A phenylalanine flanked by leucines sits in the middle of this site on a DjlA N-terminal domain-containing co-chaperone protein from Synechococcales. Charged helical residues and a short loop border the oily patch.

The target sequence: MQPKRGSTARRSGKYAQLVASNETKVMSDALTLAQMGCVVPAFMTDAEAFAAVALAAVSCDGALGRDEAHALRRQLEFRYPYRERSEAAMGELFDQLLSLLRQEGVDGLISKALPALSSLQQESALAVAAQLVHSDREVSKEEAAFLEDLACKLDLPSERARIVIQAISALNRDSLLS

The starting 63-residue minibinder: MTKEEIAKEIVENGIEYSEEDWESFFELAEEVKKLVGISSGEFLWKLMDSEEELEELIAERLN

Backbone model:
């Protein structure tokens, strides 16, 4: 179980793409090296970050379900820029994300992903995460808690995040039964 | 059991890992990497599309 320490680390108006405790060490050394004129490498692209939020959503109860896994690919493969990437390139992307998931868990994925996303990209990621937790038509307690926690961390108003989650819930309702 | 026997079991019985345990997935992904040389990320990406096509790829690499 991941503590919420990383989730409280908000970004100010500037995107310093900073990552995890191992990369906190690297960040400390990178600040020293930057003072000496060295380049600090980016931790995560927006493509990697968007996929990281999606992976976190399907992994939030500690399991990889088949339905959620298929849904994850369906959410990414037709979107720019993923639709233009080879199988090998997507493999490399998920190598990085799986390594992070294994080392830091779902909370680590989220804390590292959100700084690399704009407010609009975060809103889209929330919508995708919400859709993914509906993959088997049931939203577990853990999945609902994950969405609520994610919504609180975004750089957008809570009311707007709630509307997104509600819209996705409406989309997945069996609307023809009543 | 040889690597070939393990790969044949995967092809005949399907790709199996516990959905309750990420370590089960990582263990399987490591075995697949040893057998056919694809990374864990590519294994996951392919698994997310078609288990049958992934199983066929594994079988092809054995022959």
């Amino acid at each position: 179980m991941q503590p919420k320490r990383g989730s409280t680390a908000r970004r100010s108006g500037k995107y310093a793409q900073l990552v995890a405790s191992n990369e906190t060490k690297v960040m400390s050394d990178a600040l020293t090296l930057a003072q000496m004129g060295c380049v600090v490498p980016a931790f995560m692209t927006d493509a990697e970050a968007f996929a990281a939020v999606a992976l976190a959503a399907v992994s939030c109860d500690g399991a990889l379900g088949r339905d959620e896994a298929h849904a994850l690919r369906r959410q990414l493969e037709f979107r720019y820029p993923y639709r233009e990437r080879s199988e090998a390139a997507m493999g490399e992307l998920f190598d990085q994300l799986l390594s992070l998931l294994r080392q830091e868990g779902v909370d680590g994925l989220i804390s590292k992903a959100l700084p690399a996303l704009s407010s609009l990209q975060q809103e889209s990621a929330l919508a995708v995460a919400a859709q993914l937790v509906h993959s088997d038509r049931e939203v577990s307690k853990e999945e609902a808690a994950f969405l609520e926690d994610l919504a609180c961390k975004l750089d957008l108003p809570s009311e707007r995040a709630r509307i997104v989650i509600q819209a996705i819930s409406a989309l997945n309702r069996d609307s023809l039964l009543s | 059991m040889t690597k070939e026997e393990i790969a044949k079991e995967i092809v005949e019985n399907g790709i199996e890992y516990s959905e309750e345990d990420w370590e089960s997935f990582f263990e399987l992904a490591e075995e697949v990497k040893k057998l056919v040389g694809i990374s864990s990320g590519e294994f996951l990406w392919k698994l997310m599309d078609s288990e049958e096509e992934l199983e066929e790829l594994i079988a092809e690499r054995l022959n």

Every structure and every verdict on binding here came from computation, with nothing measured.

At the start, the binder's first helix met the target around L64 and R66, its second covered target L98 to R102, and its third lay across target R73, F94 and D95. Each trial made two swaps in the reference, the best binder so far. Swapped positions always belong to the binder, and the residues they touch to the target.

Trial 1 swapped W to M at position 22 and S to P at position 40. W22 had rested against L55, S59, L64, L98 and L101, while S40 grazed D95 and L98. The pair was predicted to boost binding and became the reference. M22 lay along target G62 to L64, with a backbone hydrogen bond to G62. P40 added no contacts, though proline may have steadied the start of the third helix.

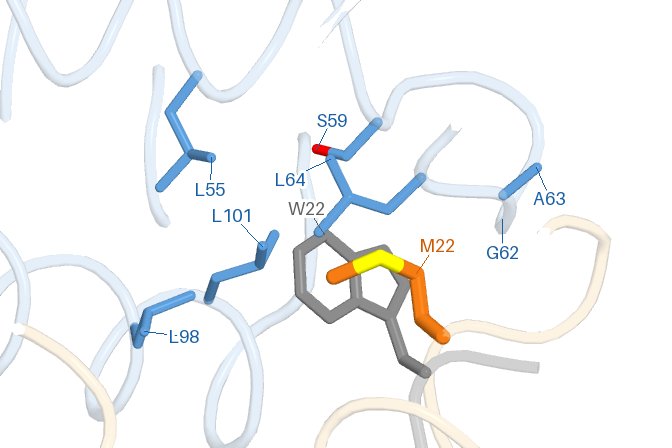
W to M at position 22 near target G62, L64 and L98, with the old side chain gray, the new orange and the target blue. These views use one predicted model apiece and draw its polar contacts as dashes; only those that persist from model to model count as bonds in the text.

Trial 2 swapped E to D at position 19 and E to V at position 23. E19 had contacted L64 to R66, including a salt bridge to R66, and E23 had paired with R102. Predicted binding held level, so the reference stayed. D19 kept only a hydrogen bond to R66's backbone, and V23 had no lasting partner. A new backbone bond from binder S18 to target L64 may have compensated.

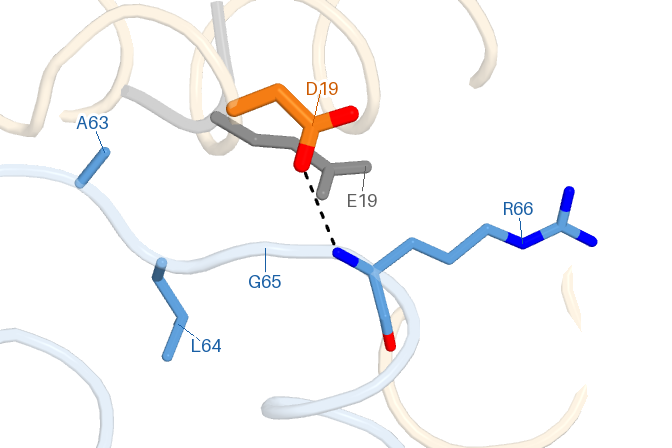
E to D at position 19 beside target L64 to R66, with the old binder overlaid on the new pose.

Trial 3 combined E to D at position 19 with F to M at position 26, whose ring had leaned on L98 and R102. This was predicted to diminish binding. D19 retained just the salt bridge, and M26 reached only R102. Since D19 had been tolerated before, lost aromatic cover over target L98 seemed the likelier cause.

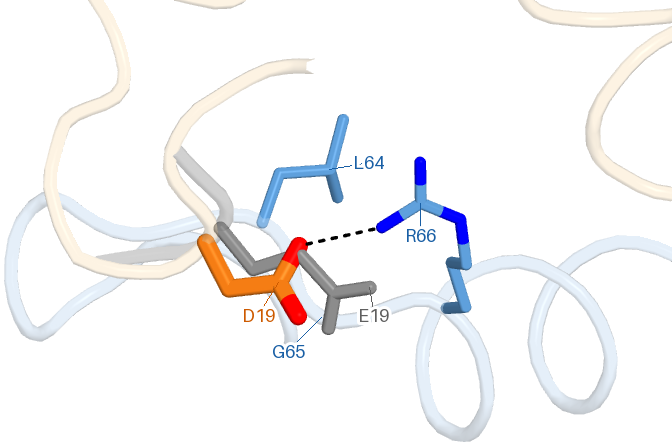
E to D at position 19 with target L64, G65 and R66.

Trial 4 swapped W to D at position 45 and K to H at position 46. W45 had nestled among R73, L76, E77, E87, M90 and F94, hydrogen bonding to R73 and E87, while K46 formed a salt bridge with E87. The swaps were predicted to diminish binding sharply. D45 paired with R73, H46 hardly reached E87, and the binder shifted. One charge pair probably could not replace so much buried surface.

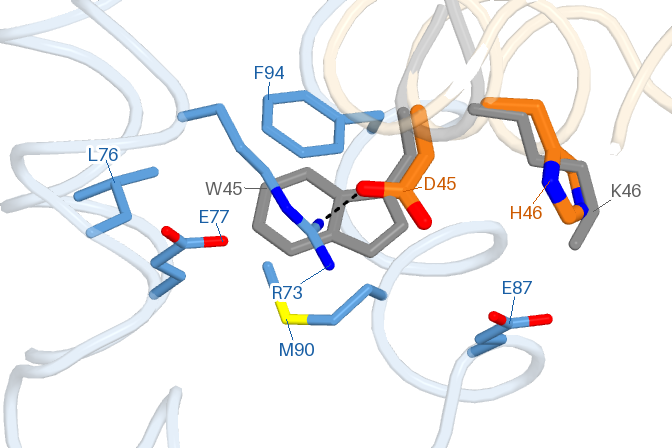
W to D at position 45 and K to H at position 46, near target R73, E87 and F94.

Trial 5 replaced the same two residues, with W to G at position 45 and K to S at position 46. Predicted binding again diminished greatly. Neither newcomer held a stable contact, which presumably left the tryptophan's pocket unfilled.

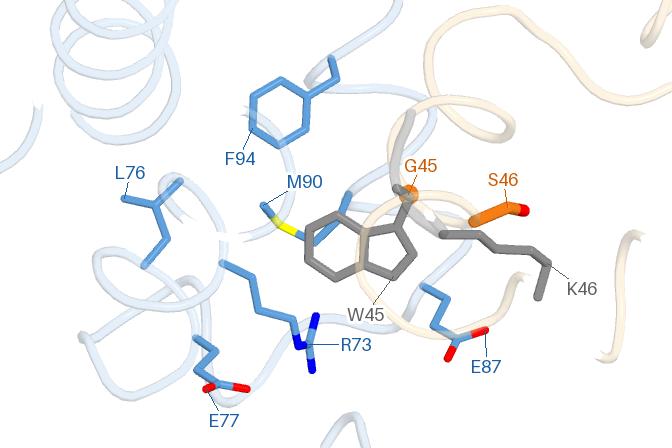
W to G at position 45 and K to S at position 46, near target R73, E87 and M90.

Trial 6 swapped I to V at position 15 and E to D at position 30. I15's backbone had hydrogen bonded to R66, and E30 had brushed R102. Together they were predicted to boost binding, and both were carried forward. V15 traded the hydrogen bond for packing against R66, D30 formed a salt bridge with R102, and binder F26 reached target L101. Either swap could have been responsible.

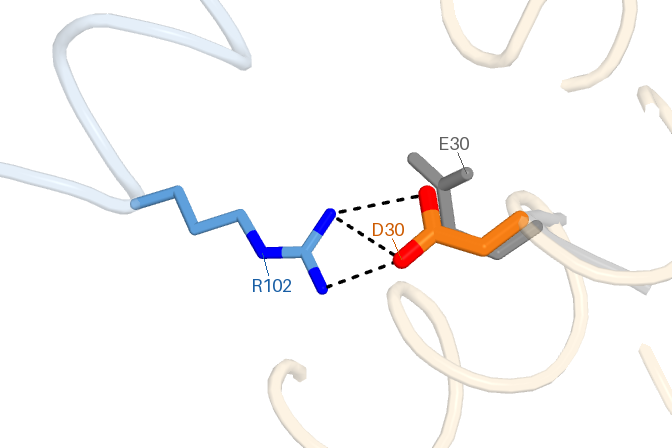
E to D at position 30 beside target R102.

Trial 7 swapped E to V at position 20 and P to Y at position 40. E20 had only skimmed A63, as P40 had D95 and L98. Binding was predicted to diminish steeply. V20 remained peripheral, while Y40 met L98 and made a backbone hydrogen bond to D95. Contacts with target G62, R66 and L101 were lost elsewhere, so accommodating the ring may have disturbed the wider fit.

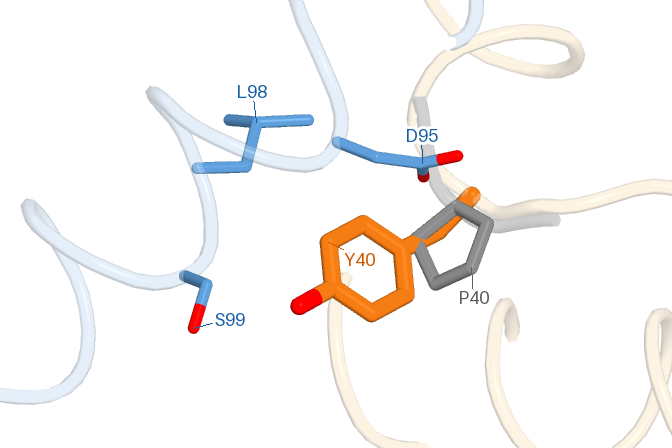
P to Y at position 40 with target D95, L98 and S99.

Trial 8 swapped G to T at position 41 and W to I at position 45. G41's backbone had bonded to D95, and W45 had occupied its pocket. This combination was predicted to diminish binding greatly. T41 added contacts with G91, F94 and D95, but I45 scarcely reached R73 and the binder moved. Lost packing and crowding at position 41 were both plausible causes.

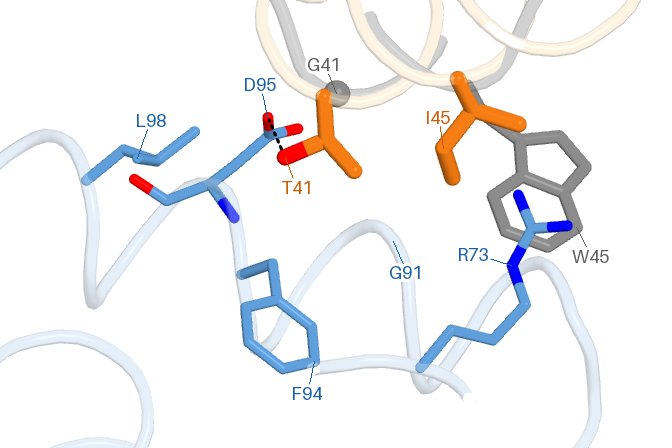
W to I at position 45 and G to T at position 41 near target R73, F94 and D95, with the old binder overlaid on the new pose.

Trial 9 swapped W to Q at position 45 and M to Q at position 48. Next to the tryptophan, M48 had touched A69, L72, R73 and F94. Predicted binding diminished heavily. Q45 touched only M90, and Q48 only A69 and R73. Both had lost target F94, suggesting that polar amides suited this greasy surface poorly.

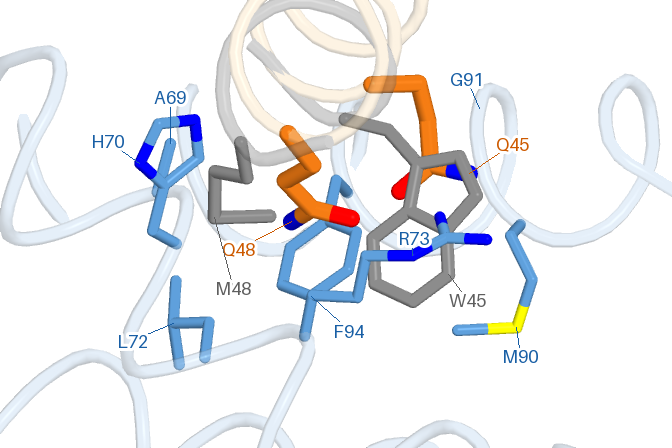
W to Q at position 45 and M to Q at position 48, among target A69, R73, M90 and F94.

Trial 10 swapped P to Y at position 40 and G to V at position 41, both of which had faced D95. They were predicted to diminish binding severely. Y40 met L98 and V41 met G91 and F94, but the binder shifted and lost hydrogen bonds elsewhere. The added bulk probably hindered the helices' close approach.

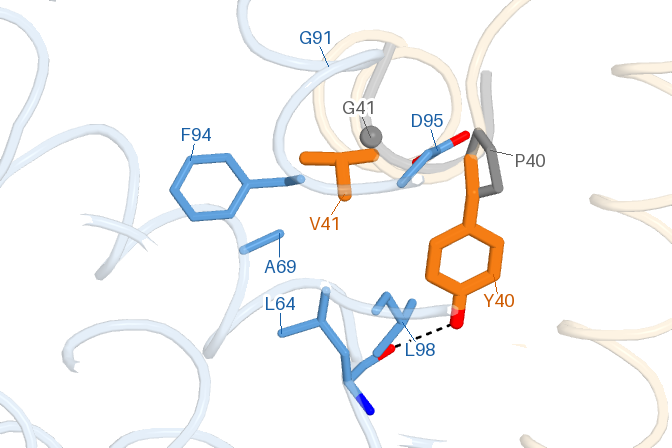
G to V at position 41 and P to Y at position 40 near target G91, D95 and L98, with the old binder overlaid on the new pose.

Trial 11 swapped D to Y at position 21 and G to N at position 41. D21 had lightly touched G62 and A63, and G41 had bonded to D95. Here too, binding was predicted to diminish sharply. The binder could not be placed reliably, so no contacts explained the result, although crowding at position 41 would fit the earlier trials.

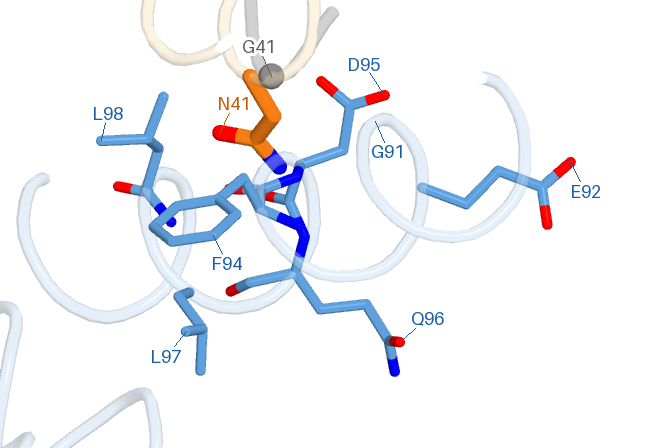
G to N at position 41 near target G91, F94 and D95, with the variant overlaid on the reference pose.

Trial 12 swapped E to I at position 27 and P to K at position 40. E27 had grazed R102, and P40 had grazed D95 and L98. Predicted binding was essentially unchanged, and neither swap was kept. I27 stayed marginal, while K40 gained a salt bridge with D95 and a hydrogen bond to S99. Losses elsewhere, including binder S39's bond to target D95, may have cancelled the gains.

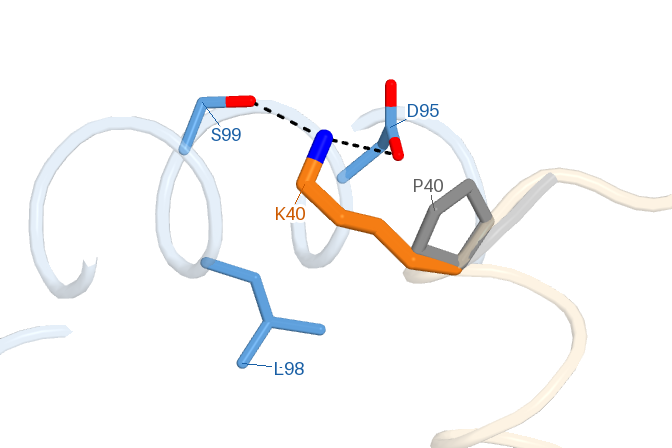
P to K at position 40 with target D95, L98 and S99.

Trial 13 swapped M to W at position 22 and E to S at position 42. M22 had lined the target loop, and E42 had brushed G91 and D95. The prediction was a tie, leaving the reference in place. W22 regained its leucine contacts and S42 stayed peripheral. Methionine alone, then, may not have explained trial 1.

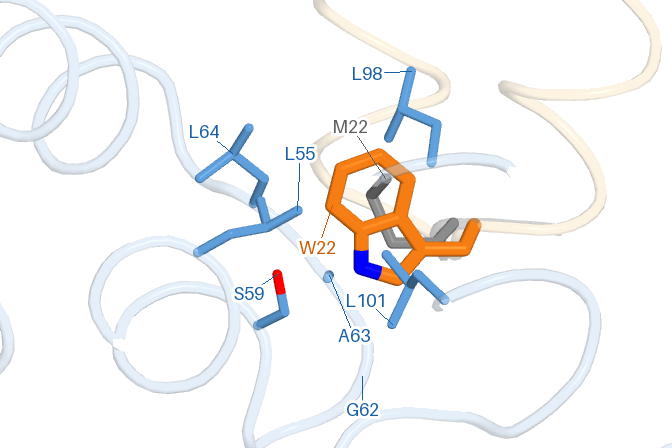
M to W at position 22 among target L55, L64, L98 and L101.

Trial 14 swapped S to R at position 18 and E to Q at position 42. S18 had hydrogen bonded to L64's backbone, while E42 made only its glancing contacts. The pair was predicted to boost binding and became the reference. R18 kept those bonds and also lay against L64, Q42 settled on G91, and binder E19 formed a salt bridge with target R66. Extra packing, or less negative charge near target D95, may have helped.

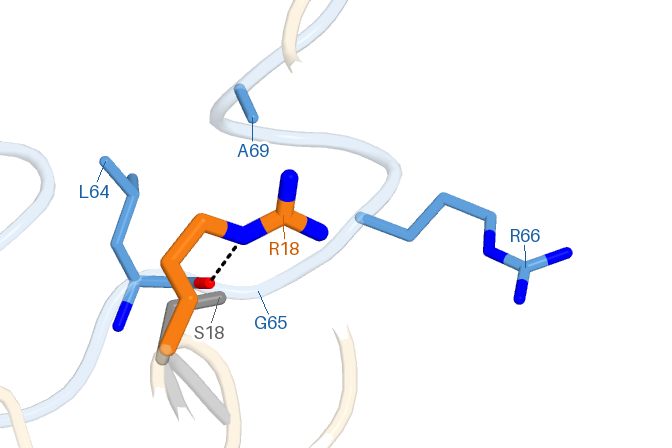
S to R at position 18 beside target L64, G65 and R66.

Trial 15 swapped L to K at position 44 and W to S at position 45. L44 had covered F94 and L98, beside W45's pocket. The changes were predicted to diminish binding drastically. No trustworthy placement emerged, so contacts offered no explanation, but losing two central hydrophobic side chains was a likely reason.

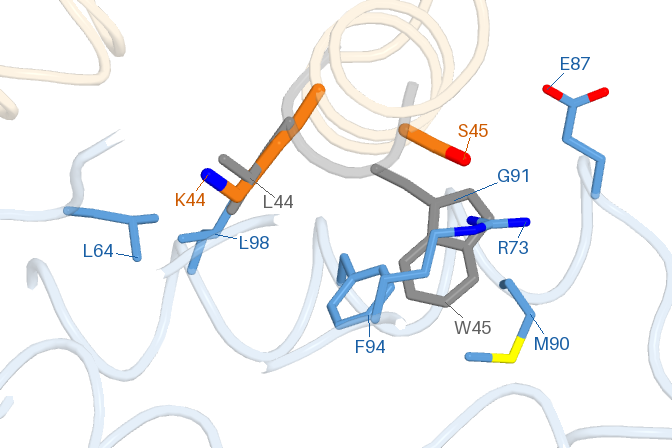
W to S at position 45 and L to K at position 44, near target R73, F94 and L98.

Trial 16 swapped Q to E at position 42 and D to Q at position 49. Q42 had rested on G91, and D49 had formed salt bridges with R73 and R74. Binding was predicted to diminish. E42 made only faint contact, and Q49 hydrogen bonded to R73 but lost both bridges. Either change in charge could have been costly.

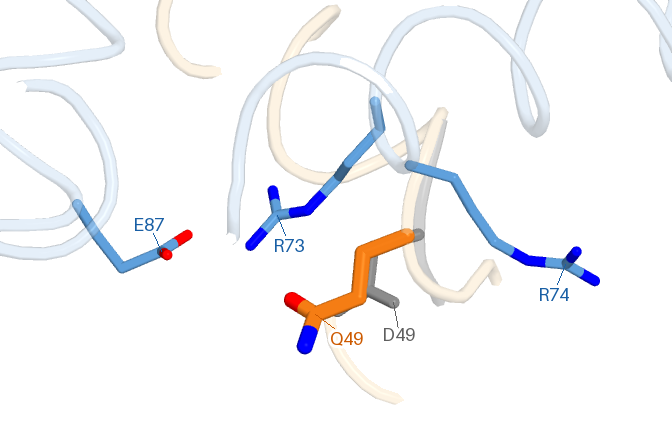
D to Q at position 49 with target R73, R74 and E87.

The best design came from trial 14, carrying V15, R18, M22, D30, P40 and Q42. It was predicted to bind far better than the start, with a confidently modelled interface.

Its sequence: MTKEEIAKEIVENGVEYREEDMESFFELADEVKKLVGISPGQFLWKLMDSEEELEELIAERLN

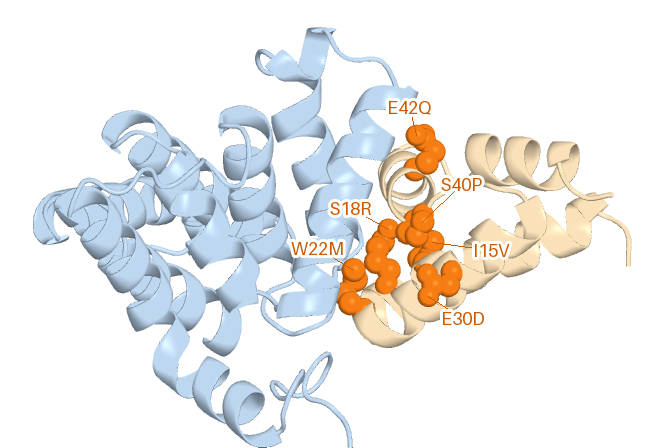
The final complex, with the target pale blue, the binder pale orange and side chains that differ from the start as orange spheres.

The predictions favored a hydrophobic center of binder L44, W45 and M48 around target F94, with aromatic F26 over target L98. Every replacement of W45 or G41 fared much worse, though always alongside another swap. At the rim, they favored acids at binder positions 19, 30 and 49 facing the target's arginines, a neutral residue at 42, and backbone hydrogen bonds from positions 18 and 22 to the target loop. Position 22 accepted methionine or tryptophan, and position 40 proline or lysine. They argued against small or polar residues in the hydrophobic center, tyrosine at position 40, and outgrowing glycine at position 41.